Editing a nanobody against a Campylobacterales cupin protein

The target, a cupin domain-containing protein from Campylobacterales (possibly one domain of it): MNIFENLNIPKVGENFEALYEKDGILIERIISSDTPDIKEYSQPYDEWLVLLKGEATLEINHEMILLEVGDTKLIKKDTPHKVISTKKGTIWLCIHLKNR

The starting nanobody: QVQLVESGGGLVQAGGSLRLSCTASGRTSYIVVLAWFRQAPGKEREFLATVSLRLEKTYYMDSVKGRFTISRDKGKNTVYLQMDSLKPEDTAVYYCTALLPRDYDSYYWGQGTQVTVSS

A model of the two together, with the target as the first chain:
Amino acid sequence: MNIFENLNIPKVGENFEALYEKDGILIERIISSDTPDIKEYSQPYDEWLVLLKGEATLEINHEMILLEVGDTKLIKKDTPHKVISTKKGTIWLCIHLKNR
Amino acid sequence: QVQLVESGGGLVQAGGSLRLSCTASGRTSYIVVLAWFRQAPGKEREFLATVSLRLEKTYYMDSVKGRFTISRDKGKNTVYLQMDSLKPEDTAVYYCTALLPRDYDSYYWGQGTQVTVSS
């Protein structure tokens, strides 16, 4: 599977596609529209992400963060965050670490 | 390296309008994102609206969509927040913020301007 191929760019929000899920690890490909839902998320586990294509702005703990290609971010469990803006077709790789 | 000054706050009756301004000075050519936040007494700071200069798009929280409009004047390094149909729940200190690329590792806030909406 090539992470840059067979994309389904949503008209609004993001598409989430599980690539691997085993032993408390979930790896997702996330594909953003140019119109994020701007909804607050907070997970009971850590998330690590990398932006592979495009660009995005996040709000994490009430502060804005610009992410460009190659940027990574660890979002600790129980941390409120939102996707504020995305370039159409932005690709993220996200790793959810559900084991504590 | 970037200074932000908000203005235009004040007292207004419910249903009224205000226009907030935020003027940036210093190394403003590197700004990528301008945004408005607010903080009501006893509450966390809340994102309201943003303009991405690189993407040339505006984004709004649902709570203010249709009532608030973010805009900017390119020639004056100024971003505006037009606030219409104001409610007492909109009473807060309103803050402007600017976000620069990673290479500048810079995230700037203004001092805030008070908006008070009376019933």

The site centers on a target strand carrying M64, I65 and L66, with I84 nearby and the acidic D34, E55, E63, E68 and D71 around them. The nanobody meets it with its CDR loops and part of its framework. Residues are numbered sequentially along each chain, not by an antibody scheme, and every edit is to the nanobody. All structures and outcomes here are computed, and none has been verified by experiment.

1. R102L is expected to reduce affinity sharply relative to the starting design. The CDR3 arginine only grazes the target's E68, and with leucine the model cannot place the nanobody reliably. Losing a positive charge near an acidic patch may matter, but so faint a contact hardly explains the drop.

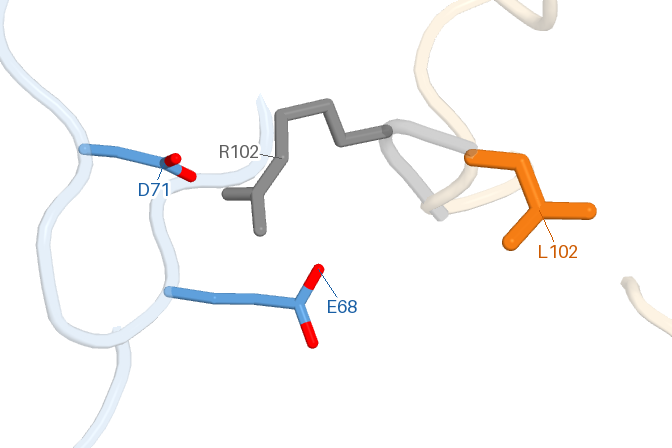
R102L laid onto the earlier pose near target E68 and D71, with the old side chain gray, the new one orange and target residues blue. In every panel, a dashed line is a polar contact in that particular model; the text follows the consensus of the predictions, so the two can differ.

2. V32I/Y59K/L100I/P101I gives a large predicted loss. The nanobody's V32 rests on target L66, which L100 and P101 also brush, while Y59 in CDR2 lies against target P36 and S85. Lysine lacks tyrosine's flat ring, and isoleucine frees a backbone that proline restrains. No dependable pose emerges, and no edit can be singled out.

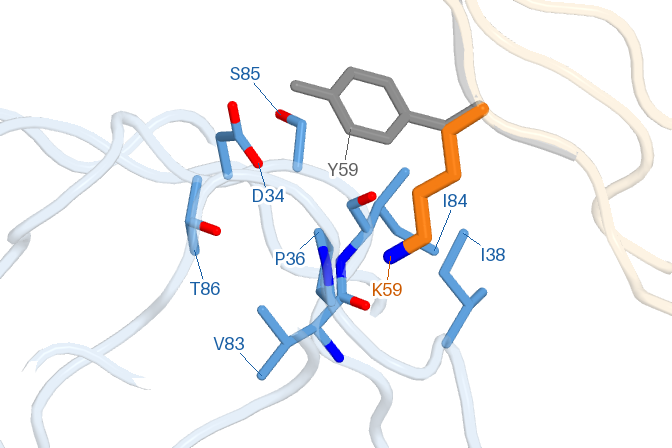
Y59K laid onto the earlier pose, near target P36, I38 and S85.

3. V32A/S52T/L99M/L100Y is predicted to destabilize the complex severely. In the starting design, L99 of CDR3 covers target M64, I65 and L66, with V32 also on L66; S52 and L100 are peripheral. Shrinking the valine and making the leucine more flexible could loosen this hydrophobic cluster, though the variant's placement is too uncertain to tell.

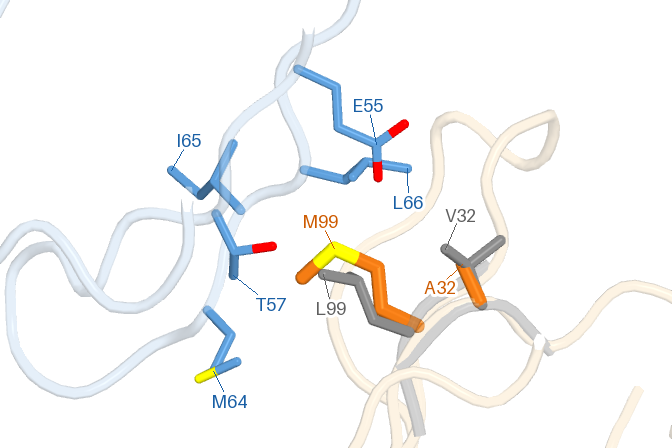
L99M and V32A laid onto the earlier pose, beside target M64, I65 and L66.

4. With V33N/S52Q/L55Y/K57R, predicted affinity falls steeply. V33 and S52 make only glancing contacts, but the nanobody's L55 leans on target K87, and its K57 forms a salt bridge with target D34 and a hydrogen bond to that residue's backbone. Arginine keeps the charge but changes the geometry. The new contacts cannot be read, since the pose is unresolved.

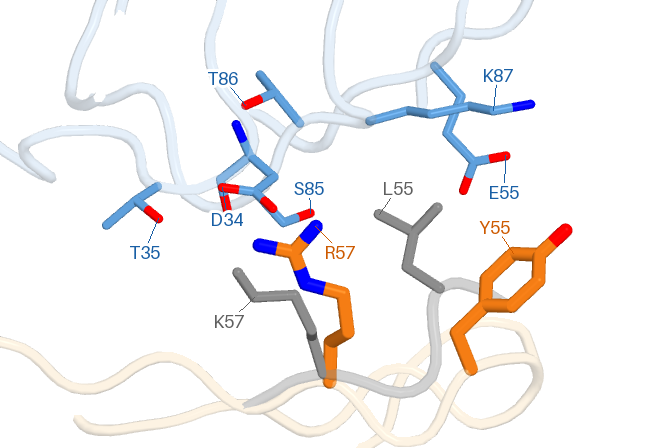
K57R and L55Y laid onto the earlier pose, near target D34 and K87.

5. Y107Q is expected to enhance affinity, and it becomes the running best. The CDR3 tyrosine lies against target E63 and M64 and hydrogen-bonds to the M64 backbone. Glutamine keeps that bond and the M64 contact. No new contact accounts for the gain; a slimmer, neutral side chain may simply fit this strand more comfortably.

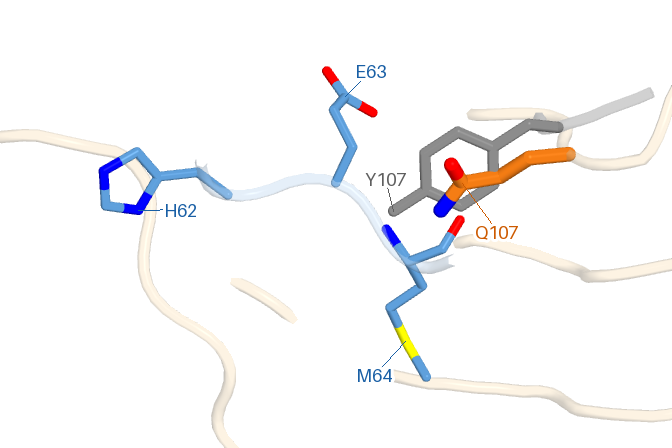
Y107Q beside target H62, E63 and M64.

6. S52A/R54G/K57F/L99P is predicted to be very harmful. It strips CDR2 of the salt bridges from R54 to target E55 and E68 and from K57 to target D34, along with the S52 hydroxyl. It also puts proline where L99 covers target M64 and L66. Any of these could be why the model finds no convincing arrangement.

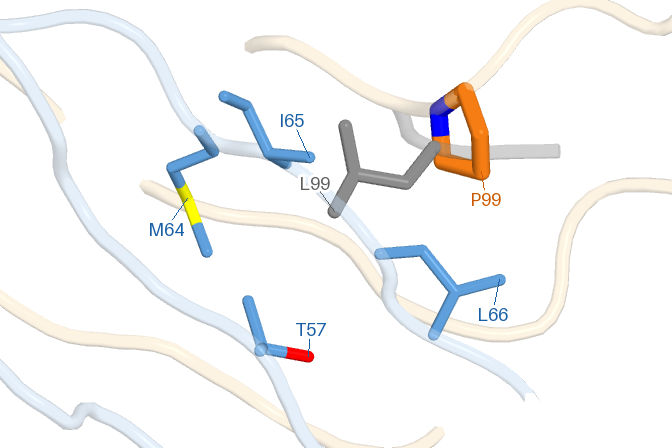
L99P laid onto the earlier pose, near target M64, I65 and L66.

7. A large predicted loss follows V32F/T50K/R54Y/L55H. Bulkier side chains replace V32, on target L66, and T50, on target I84, the latter bringing a charge to a nonpolar contact. R54 gives up the charge it pairs with target E55 and E68, and histidine replaces the leucine against target E55, T86 and K87. Crowding and lost charge pairing are plausible causes, but the pose is uncertain.

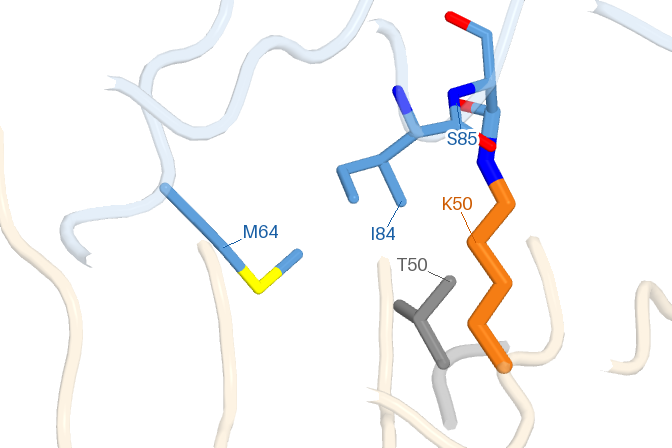
T50K near target M64, I84 and S85.

8. L100R/P101T/R102F/Q107Y is expected to reduce affinity greatly. In the running best, R102 forms a salt bridge with target D71, which phenylalanine cannot make. The variant also undoes the favorable glutamine at 107 and changes the CDR3 residues skimming target L66. The model settles on no clear pose, so the blame cannot be divided.

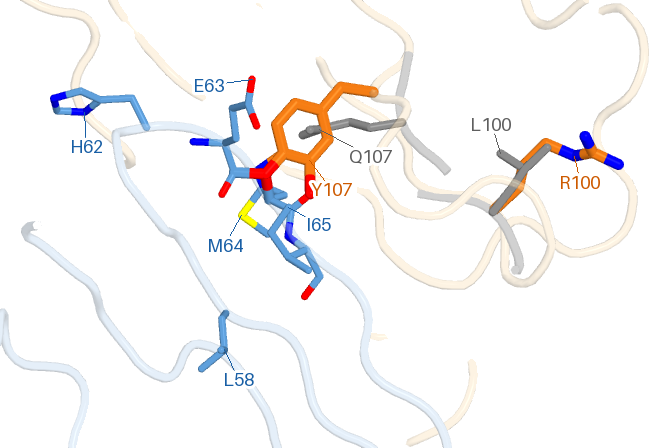
Q107Y and L100R, with target H62, E63, M64 and I65.

9. R54V/L99W/L100H/Q107L is predicted to be strongly destabilizing. Valine cannot replace R54's salt bridges to target E55 and E68, and leucine has no polar group to stand in for Q107's at target M64. Tryptophan may also be too large for L99's place on M64 and L66. With no trustworthy pose, these remain inferences.

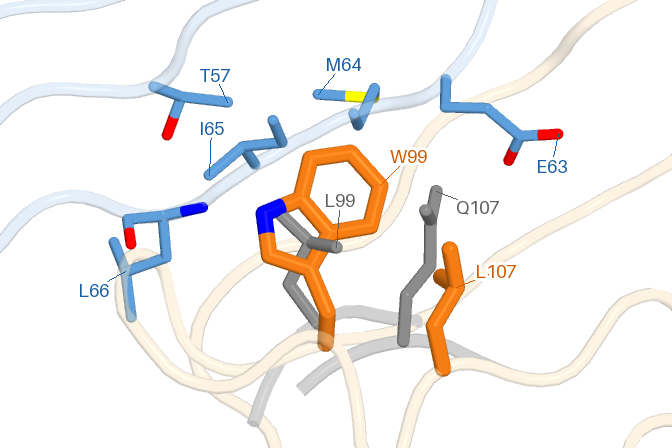
L99W and Q107L laid onto the earlier pose, along target E63, M64 and L66.

10. A35T/Y59M/L99N/P101V brings a steep predicted loss. The nanobody's A35 and L99 both touch target M64, and polar replacements probably suit that greasy side chain poorly. Methionine removes the Y59 ring from target P36, I38 and S85, while valine may loosen CDR3. Where this variant would sit is unclear.

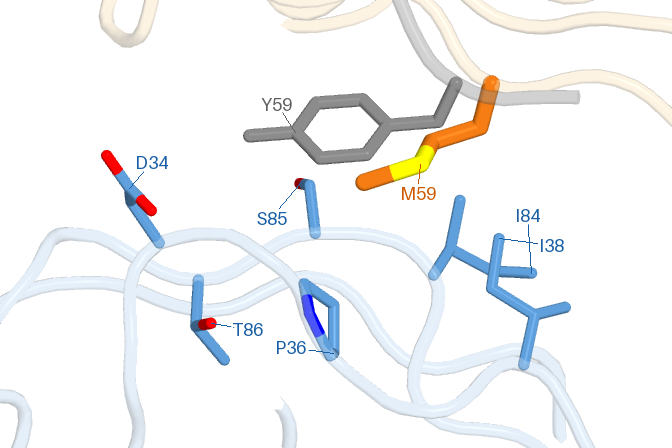
Y59M near target P36, I38 and S85.

11. V33N/T50S/Y59H/L100R is predicted to destabilize the complex markedly. S50, lacking threonine's methyl group, retreats from target I84. H59 gains contact with I84 and a hydrogen bond to its backbone but leaves target P36. N33 stays marginal, and R100 finds no steady partner. The unedited K57 also loses its salt bridge and hydrogen bond to target D34, so the new bond seems a poor trade for what CDR2 gives up.

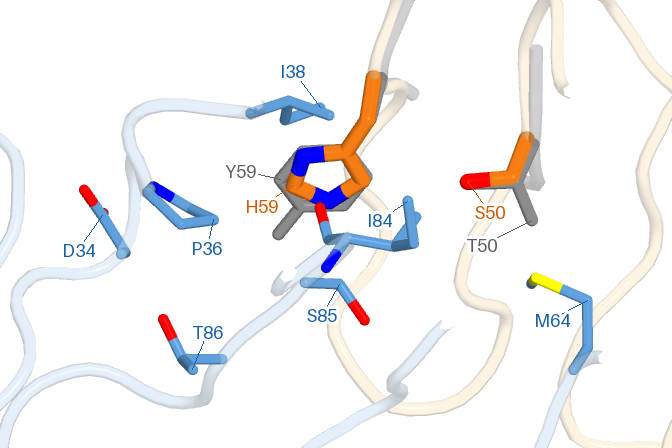
Y59H and T50S, with target D34, P36, I38 and I84.

12. T58A/R102L/D103R/S106G is a predicted gain and takes over as the running best. L102 gives up the salt bridge to target D71 but lies against I65 and D71. R103, replacing an aspartate with no steady contact, pairs with target E68, and P101 settles against E68 too. A58 and G106 stay off the target, and Y59 loses touch with target I38. R102L alone is a large predicted loss in variant 1, so context matters: perhaps R103 now supplies the positive charge this acidic patch favors.

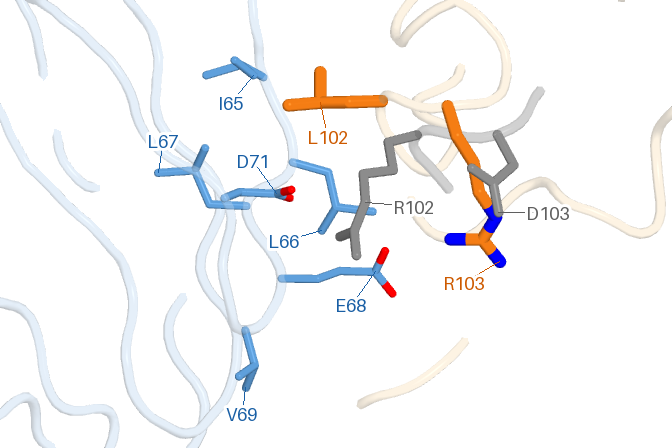
R102L and D103R near target I65, E68 and D71.

13. V33L/R54P/Y59K/L100Q is expected to cut affinity drastically. Proline removes R54's salt bridges to target E55 and E68 and may distort CDR2, while lysine takes the Y59 ring off target P36 and S85. V33 and L100 have only fleeting contacts to lose. The CDR2 edits are the likelier culprits, although no reliable pose confirms it.

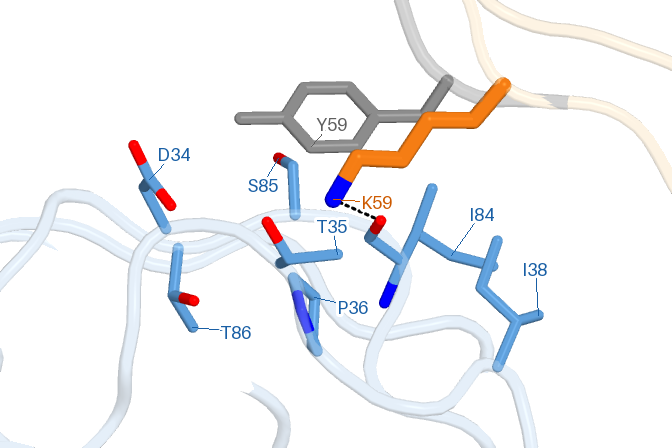
Y59K near target D34, P36 and S85.

14. Y30V/L34Y/S52N/D105G is predicted to stabilize the complex, making it the running best. Where S52 merely brushes target E55, the longer N52 hydrogen-bonds to it. The other edited positions have no steady contact before or after, though removing D105 may ease repulsion from the acidic target. The gain comes even as framework R45 loses a salt bridge, and W109 a hydrogen bond, to target E63. N52 is the most visible explanation, but it is not tested alone.

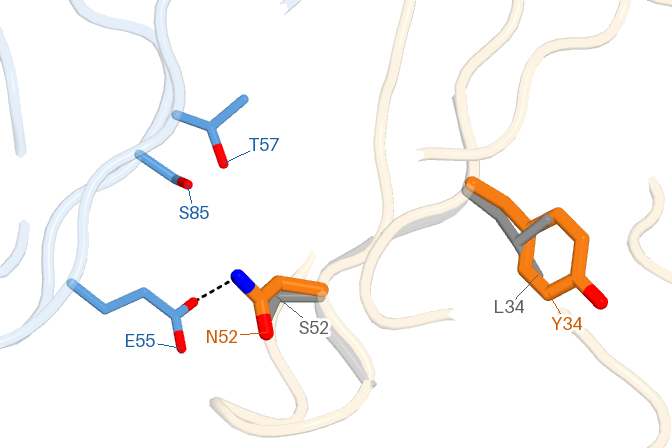
S52N and L34Y, with target E55, T57 and S85.

15. Q107R is predicted to be harmful. Glutamine in the running best touches target E63 and M64. Arginine keeps the hydrogen bond to the M64 backbone and adds a salt bridge with E63, but both it and the nanobody's A35 lose their packing against M64. Close contact with the methionine appears to be worth more than an extra charge pair.

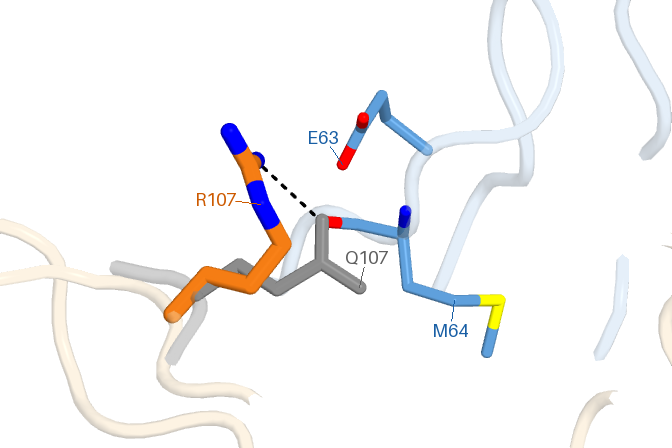
Q107R beside target E63 and M64.

16. P101E/L102R/G106S/Q107V is expected to reduce affinity. R102 regains the salt bridge to target D71 and makes a backbone hydrogen bond to E68, but the I65 contact goes, as does R103's salt bridge to E68. E101 sits more loosely than proline against E68, possibly through charge repulsion. V107 loses the hydrogen bond to the target's M64 backbone and hardly reaches the strand, while S106 stays clear. The losses seem to outweigh the new bonds.

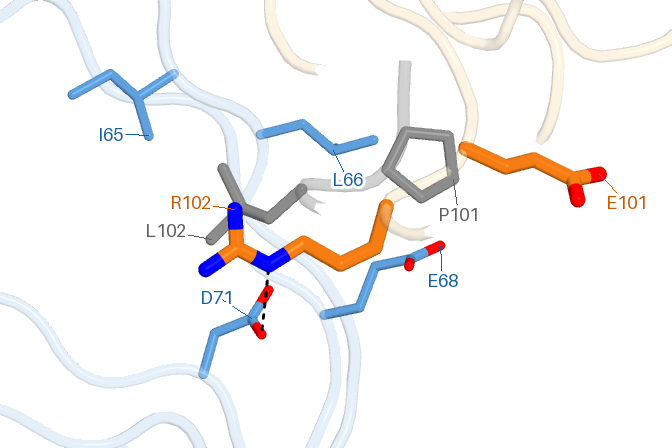
L102R and P101E near target I65, L66, E68 and D71.

The best design overall is variant 14, which combines Y107Q, T58A/R102L/D103R/S106G and Y30V/L34Y/S52N/D105G. It has a confidently modelled interface and a large predicted gain over the start.

Its sequence: QVQLVESGGGLVQAGGSLRLSCTASGRTSVIVVYAWFRQAPGKEREFLATVNLRLEKAYYMDSVKGRFTISRDKGKNTVYLQMDSLKPEDTAVYYCTALLPLRYGGQYWGQGTQVTVSS

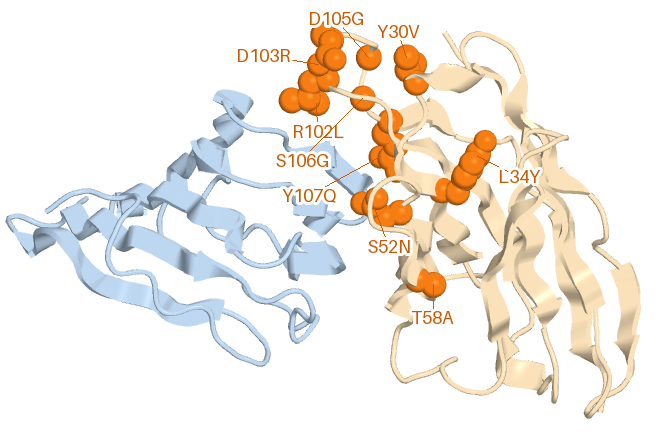
The final complex, with the target pale blue, the nanobody pale orange and side chains that differ from the start as orange spheres.

For this target, the predictions favor a nonpolar center. The nanobody's V32, A35 and L99, with framework F37 and F47, cover target M64, L66 and I84, while L102 reaches I65 and the Y59 ring lies on P36. At 107, neutral glutamine, bonded to the target's M64 backbone, is preferred to both tyrosine and arginine.

Around that center, the predictions favor positive charges and hydrogen-bond donors facing the target's acids: R54 to E55 and E68, K57 to D34, R103 to E68 and N52 to E55. They disfavor adding a salt bridge at the cost of M64 packing, or removing the charge at 102 with nothing to compensate. Every variant that changes V32, R54, K57, Y59 or L99 is a large predicted loss, so these look best left alone, although each is only ever edited alongside other positions.